The surface that this binder covered on the penicillinase repressor had two parts: a helical face with exposed hydrophobic side chains among polar ones, and a neighbouring stretch of strands joined by a loop.

Target sequence: MSLIKFTNRELKVMYILWESDRALTASEIFEFIGDNKFSIFSIQNALQSLLSKNAVAVASYTKVFKTTARKYKPAISSNDYAFMQFSQYYSPKESKSDIPNLVSTLIKSEGENIDKETLDELEKLIEIKKAQYKQAQEKNVRRPIDDNNLEHSDHNNH

Starting binder, a nanobody (VHH) of 118 residues: QVQLVESGGGLVQAGGSLRLSCAASGSTFPPYLMGWYRQAPGKQRDFLAVILVNGRTQYADSVKGRFTISRDNAKNTAYLQMNSLKVEDTAVYYCAADQGDGPPQIYWGQGTQVTVSS

This is the structural model for those sequences.
Amino acid sequence: MSLIKFTNRELKVMYILWESDRALTASEIFEFIGDNKFSIFSIQNALQSLLSKNAVAVASYTKVFKTTARKYKPAISSNDYAFMQFSQYYSPKESKSDIPNLVSTLIKSEGENIDKETLDELEKLIEIKKAQYKQAQEKNVRRPIDDNNLEHSDHNNH
Amino acid sequence: QVQLVESGGGLVQAGGSLRLSCAASGSTFPPYLMGWYRQAPGKQRDFLAVILVNGRTQYADSVKGRFTISRDNAKNTAYLQMNSLKVEDTAVYYCAADQGDGPPQIYWGQGTQVTVSS
């Protein structure tokens, strides 16, 4: 997953699109920003950049008099963006035991009734990892032991 | 593939007026956005004005009250009326457009020189 970086103008555009319940034209985005510091051309430039980053998509077209105008939607969610920013700072080597704490925090933020489908997906991911871990241990046990080479060598967490 | 051709630039005395035109060709319908920028030597290209196909406009504070943008959708042409010109308005003036259809892209003209003499 590549890190996506936004300029301040690009992030303001994304904010408008994430808050909207519908796709918007460049003119509508400009109106919602309401900042006289930006021209509609600067918003159009930001949209071109965001398209090239796959952060927005053209969802549809609408007519304005005799002309067609693009309507834009986000191509990534605000949660996707937040996760991308978080993963930039997460380091497994420094935080070996943090995964359970992070999962607990996220479950808390979802409220009391996280749905069953989400729990089943989490369980599936855990089962896949447990199977991978077990397979790696079996591969180490099958190697010829040089003695007394009991070393599963700390590959085993005991 | 929209092509933009500016005209109407030239030499004018301070206090005078010029009207720039920008004709868009290669399109079957009027561009969604048309506008004007200018660039003095050694400076960044500055936004001046934009007009949407529905006639709505926006101006940079530096030219508000002196410059007026308009368009004729039947001719796919935008105009910039520049009044009360100052030596500081000396620049190359560029037309810009977004067609509104197909891949998003801003098109630029080749520019027209405006020189304001004191």
């Amino acid at each position: 997953m590549s890190l996506i970086k936004f300029t301040n103008r690009e992030l303001k555009v994304m904010y408008i699109l994430w808050e909207s319940d519908r796709a918007l034209t460049a003119s509508e985005i400009f109106e919602f920003i309401g900042d006289n510091k930006f021209s509609i051309f600067s918003i159009q430039n930001a949209l071109q950049s965001l398209l090239s980053k796959n952060a927005v998509a053209v969802a549809s077209y609408t007519k304005v008099f005799k002309t067609t105008a693009r309507k834009y939607k986000p191509a990534i969610s605000s949660n996707d963006y937040a996760f991308m920013q978080f993963s930039q700072y997460y380091s497994p080597k420094e935080s070996k035991s943090d995964i359970p704490n992070l999962v607990s925090t996220l479950i808390k933020s979802e409220g009391e009734n996280i749905d069953k489908e989400t729990l089943d997906e989490l369980e599936k991911l855990i089962e896949i990892k447990k199977a991978q871990y077990k397979q790696a241990q079996e591969k180490n046990v099958r190697r010829p032991i040089d003695d007394n080479n009991l070393e599963h060598s700390d590959h085993n967490n005991h | 593939q929209v092509q933009l051709v500016e005209s109407g630039g030239g030499l004018v005395q301070a206090g005078g007026s010029l009207r720039l035109s920008c004709a868009a060709s290669g399109s079957t319908f009027p561009p969604y956005l048309m506008g004007w920028y200018r660039q003095a030597p050694g400076k960044q290209r500055d936004f001046l004005a934009v007009i949407l196909v529905n006639g709505r406009t926006q101006y940079a504070d530096s030219v508000k009250g002196r410059f007026t943008i308009s368009r004729d959708n039947a001719k796919n042409t935008a105009y910039l009326q520049m009044n009360s010109l100052k030596v500081e308005d000396t620049a190359v003036y560029y037309c810009a457009a977004d067609q509104g259809d197909g891949p998003p892209q801003i098109y630029w003209g080749q520019g027209t020189q405006v020189t304001v003499s004191s």

All structures here were computer models, and every effect on binding was predicted from them rather than measured. Numbering runs sequentially along each chain and follows no antibody scheme.

In the starting model, the binder's three CDR loops and part of its framework surrounded target I40 and F41 on the helical face. CDR1 and CDR2 also reached the target segment from V64 to A69, while CDR3 lay along target Q44, Q48 and R70. Each variant was made from the best design so far, initially the starting sequence.

The first variant was A96V/Q99Y, in CDR3. Binder A96 rested against target F41, and binder Q99 only grazed target T67 and T68. The pair was predicted to destabilize the complex severely. No reliable binding pose emerged, so there were no new contacts to inspect. Valine may have crowded F41, but its effect could not be separated from that of the tyrosine.

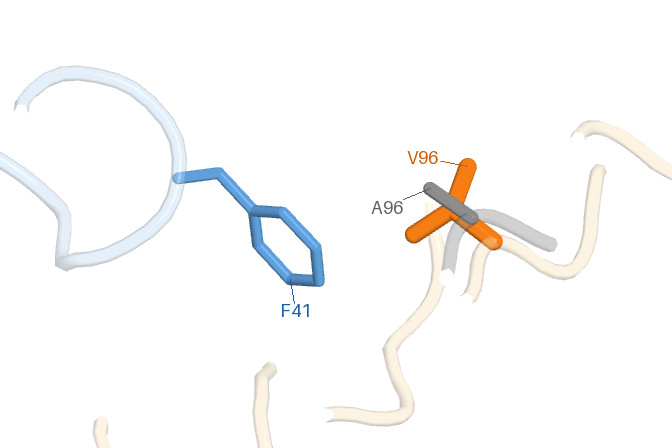
A96V beside target F41, with the old side chain in gray, the new one in orange and the target in blue. These views use one predicted model apiece and draw its polar contacts as dashes; only those that persist from model to model count as bonds in the text.

G35R placed a long, charged side chain in CDR1, where the binder's glycine had just brushed target F41. Predicted binding after G35R was far weaker, and the model found no convincing placement for the binder. There was probably little room for arginine beside the aromatic ring, and burying a charge is costly.

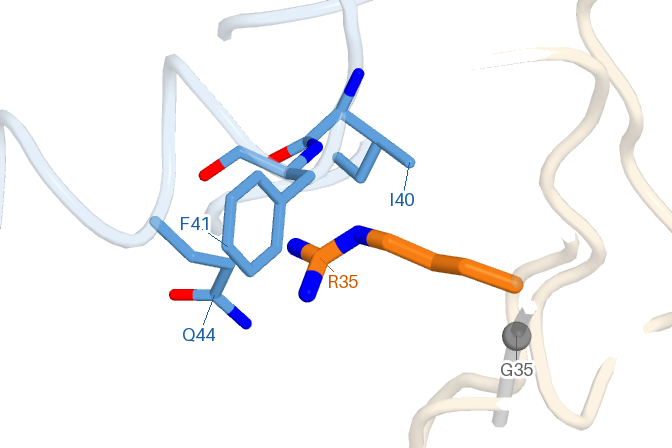
G35R with target I40, F41 and Q44.

Q58Y/G100R changed two loops. In CDR2, binder Q58 lay against target F30 and S39 and hydrogen-bonded to the backbone of target F38 and I40. In CDR3, G100 lightly touched target Y61, T68, A69 and R70. In this variant, the modelled association was much weaker than in the best design so far, with no dependable pose. Losing the glutamine's hydrogen bonds or the glycine's flexibility could each have been responsible.

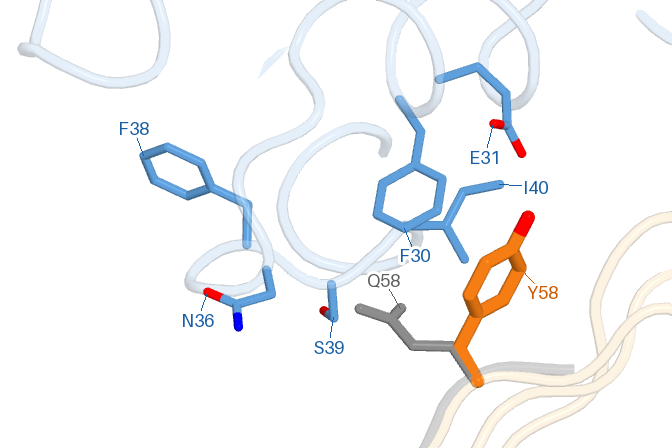
Q58Y, laid onto the earlier design's pose, near target F30, F38, S39 and I40.

V50I added one carbon to a CDR2 side chain that sat against target I40 and F41. The variant lost a great deal of predicted affinity and could not be placed with confidence. Even a conservative edit can be disruptive where packing is already snug, as it may have been here.

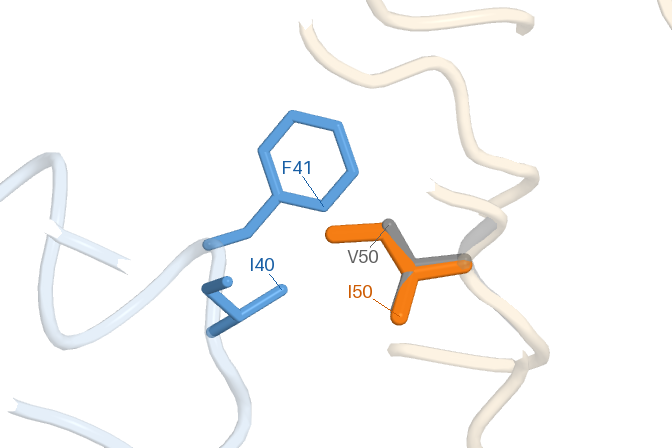
V50I, superimposed on the earlier pose, with target I40 and F41.

L33F replaced a CDR1 leucine that also contacted target I40 and F41. Judged against the best design so far, it conferred greatly improved binding in the prediction, and it was carried forward. Binder F33 kept the leucine's partners and also reached target Q44. Elsewhere, binder F47 gained contact with target F41 and the backbone of binder G100 formed hydrogen bonds with target R70, although binder D98 lost its hydrogen bond to Q44. The broad, flat ring probably filled the space over the hydrophobic patch more fully, helping the rest of the interface settle.

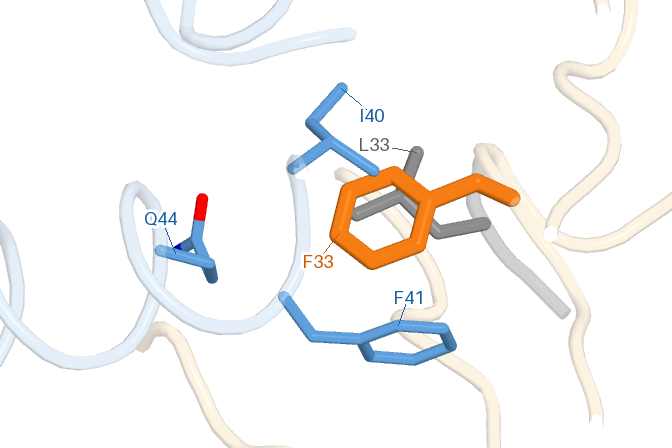
L33F against target I40, F41 and Q44.

D98E lengthened an acidic CDR3 side chain that leaned on target Q44 and formed a salt bridge with target R70. This variant's computed binding was stronger than that of the best design so far, so D98E joined L33F. Glutamate kept the same contacts, while a backbone hydrogen bond to target Q48 passed from binder P104 to Q105. The contacts alone did not explain the gain, though extra reach may have eased the geometry of the salt bridge.

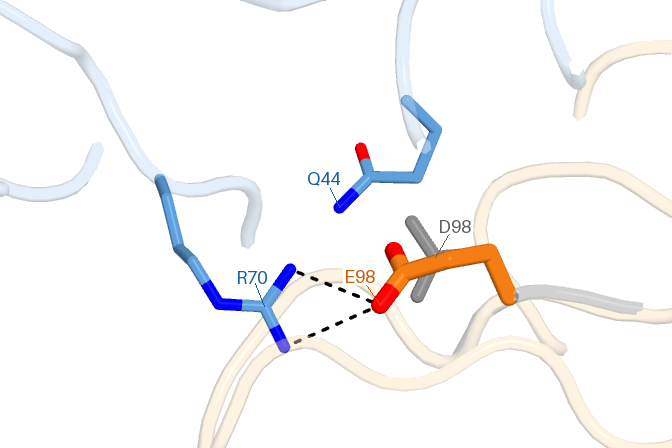
D98E with target Q44 and R70.

P31L altered a CDR1 proline that had no consistent contact with the target. The edit was predicted to destabilize the complex greatly, and it left the pose uncertain. No lost contact accounted for this. An indirect effect on the shape of CDR1, given the residues then around it, was one possibility.

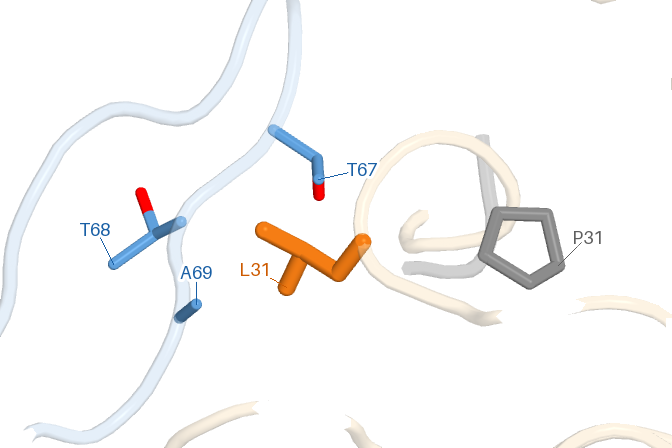
P31L, laid onto the earlier pose, near target T67, T68 and A69.

P31L/N54D combined that edit with a change in CDR2, where binder N54 rested on target F65. Binding after the pair was expected to be far weaker, again without a trustworthy pose. A carboxylate is generally a poor partner for an aromatic face, but P31L had already fared badly alone, so little could be concluded about N54D.

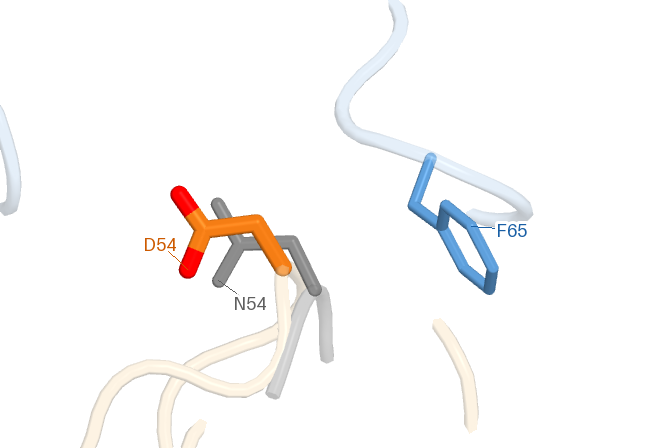
N54D, superimposed on the earlier pose, beside target F65.

N54L gave the same position, next to target F65, a hydrophobic side chain. In this variant, the predicted interaction was about as strong as in the best design so far, and the edit was not kept. Binder L54 touched target V64 as well as F65, and binder N73 also met F65, but binder V53 lost contact with target T67. The gains and the loss may have roughly cancelled.

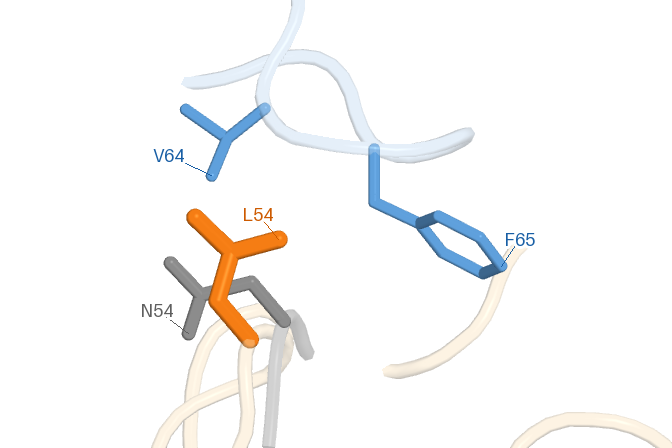
N54L with target V64 and F65.

F33I exchanged the binder ring lying on target I40, F41 and Q44 for a smaller, branched side chain. Predicted affinity fell sharply, and no clear pose was found. Since leucine had also done less well than phenylalanine, hydrophobicity alone seemed insufficient here, and the ring's size or shape probably mattered.

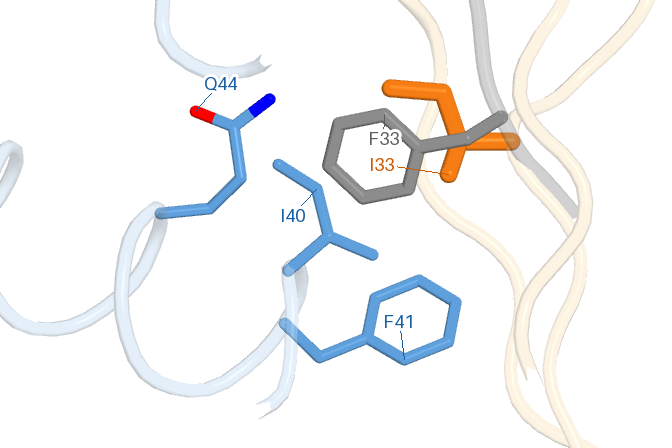
F33I against target I40, F41 and Q44.

Y32N/R56D edited CDR1 and CDR2. Binder Y32 hydrogen-bonded to target T25 and the backbone of S27 while lying against V64, T67 and A69. Binder R56 made a salt bridge with target E31. Compared with the best design so far, the pair conferred greatly diminished binding in the model, with no settled pose. Asparagine was probably too short to stand in for tyrosine, and aspartate would be expected to repel E31, but neither edit was tested alone.

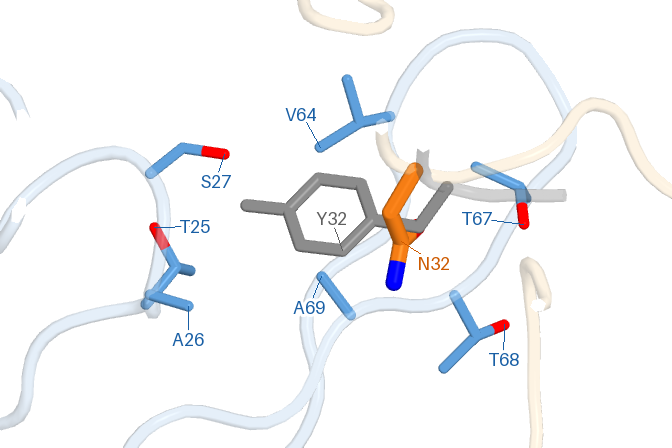
Y32N among target T25, S27, V64, T67 and A69.

G100E added an acidic side chain to a CDR3 position whose backbone hydrogen-bonded with target R70. This variant's predicted binding was far weaker than that of the best design so far, and its placement was unresolved. An opposite charge nearby does not guarantee a salt bridge. The loop may have needed glycine's small size or backbone freedom, which would also fit the earlier variant containing G100R.

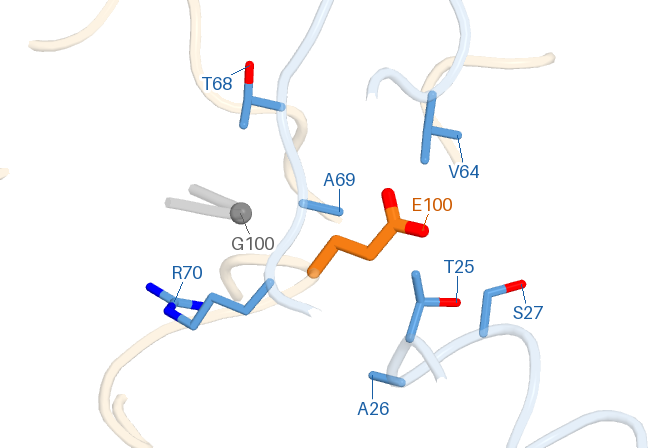
G100E, laid onto the earlier pose, near target T25, T68, A69 and R70.

F29S/P31L changed two CDR1 residues. Binder F29 only skimmed target K66 and T67, and binder P31 had no lasting contact. Together the edits were predicted to stabilize the complex, and both were carried forward. The new contacts were too faint to explain why: binder S29 grazed target K66, and binder L31 grazed target T67. Removing the bulky phenylalanine may have let the loop accommodate a leucine that it had not tolerated before. F29S was never tried alone, so whether L31 helped or was merely tolerated remained open.

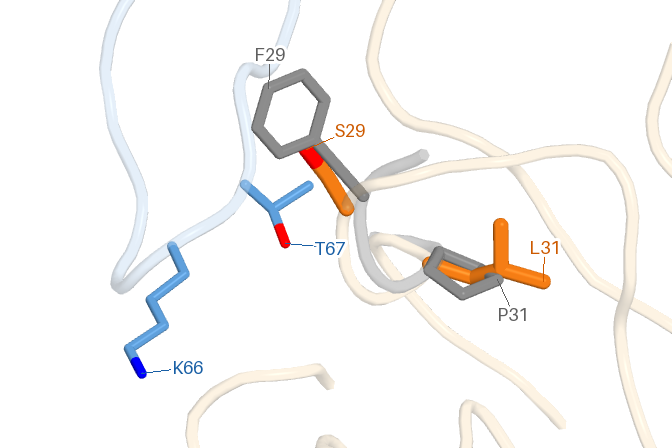
F29S/P31L with target K66 and T67.

F33W enlarged the binder's ring over target I40, F41 and Q44. Computed binding after F33W was much weaker, and no credible pose emerged. Tryptophan was probably too large for a space that phenylalanine had suited better than either leucine or isoleucine.

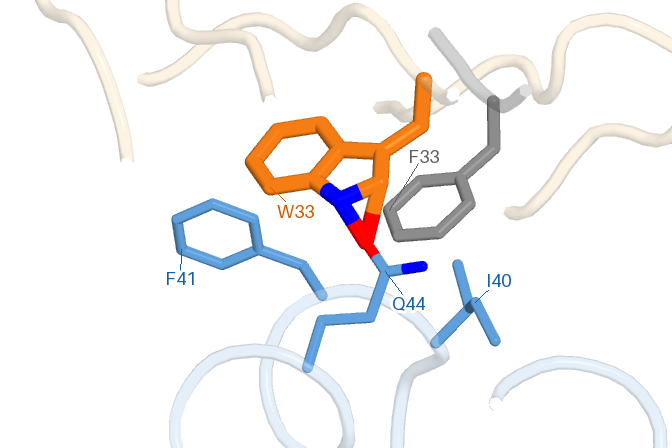
F33W against target I40, F41 and Q44.

Y32R/M34Y changed the residues on either side of binder F33. Y32 now hydrogen-bonded with target T25 and S27 and nestled against S27, V64 and A69, while binder M34 had only marginal contact with target F41. In this variant, the modelled association was far weaker than in the best design so far, and the pose was uncertain. Arginine may have failed to replace the tyrosine's ring and hydroxyl, or added bulk at position 34 may have distorted the loop.

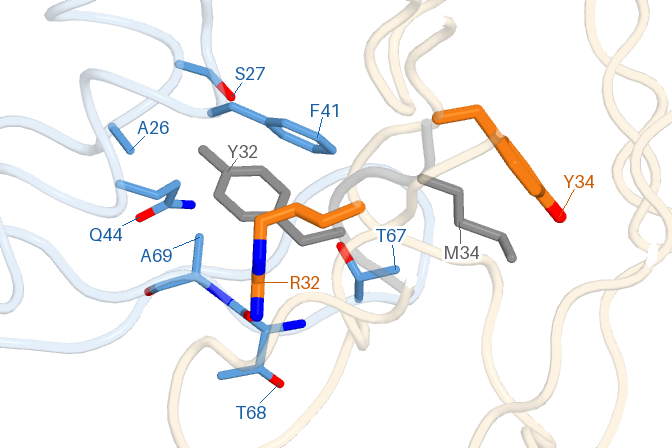
Y32R/M34Y near target S27, F41, Q44 and A69.

The best design overall carried F29S/P31L/L33F/D98E. It was predicted to bind far better than the starting nanobody, through a confidently modelled interface.

Final sequence: QVQLVESGGGLVQAGGSLRLSCAASGSTSPLYFMGWYRQAPGKQRDFLAVILVNGRTQYADSVKGRFTISRDNAKNTAYLQMNSLKVEDTAVYYCAAEQGDGPPQIYWGQGTQVTVSS

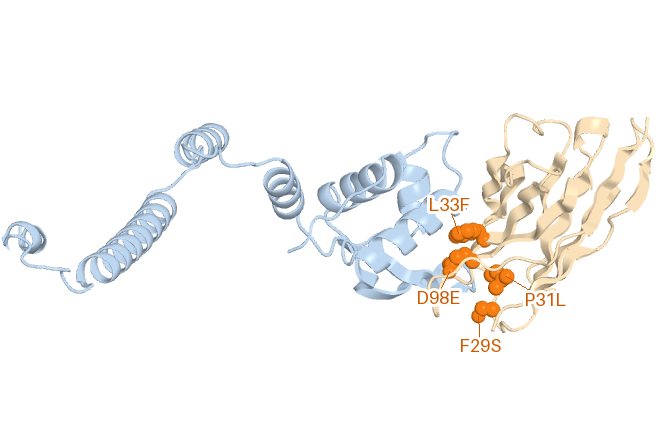
The whole final complex, with the target in pale blue, the binder in pale orange and the side chains that differ from the start as orange spheres.

The predictions favored, above all, a closely fitted hydrophobic cover for target I40 and F41. Phenylalanine was the best residue tried at binder position 33, supported by Y37, F47, V50, L52, A96 and I106. Around target R70, they favored glutamate at binder position 98 and a CDR3 backbone able to hydrogen-bond from G100 through P103. The preferred design also retained binder Y32 for packing and hydrogen bonding near target T25 and S27, positive R56 opposite target E31, and the amide of Q58 against the target backbone, although these three were only ever changed alongside other edits.

The predictions argued against extra bulk at binder positions 35 and 50, and possibly 96, against isoleucine or tryptophan at 33, and against replacing G100 with a long, charged residue. Position 54 accepted leucine without benefit, and leucine at 31 was favored only in the company of serine at 29.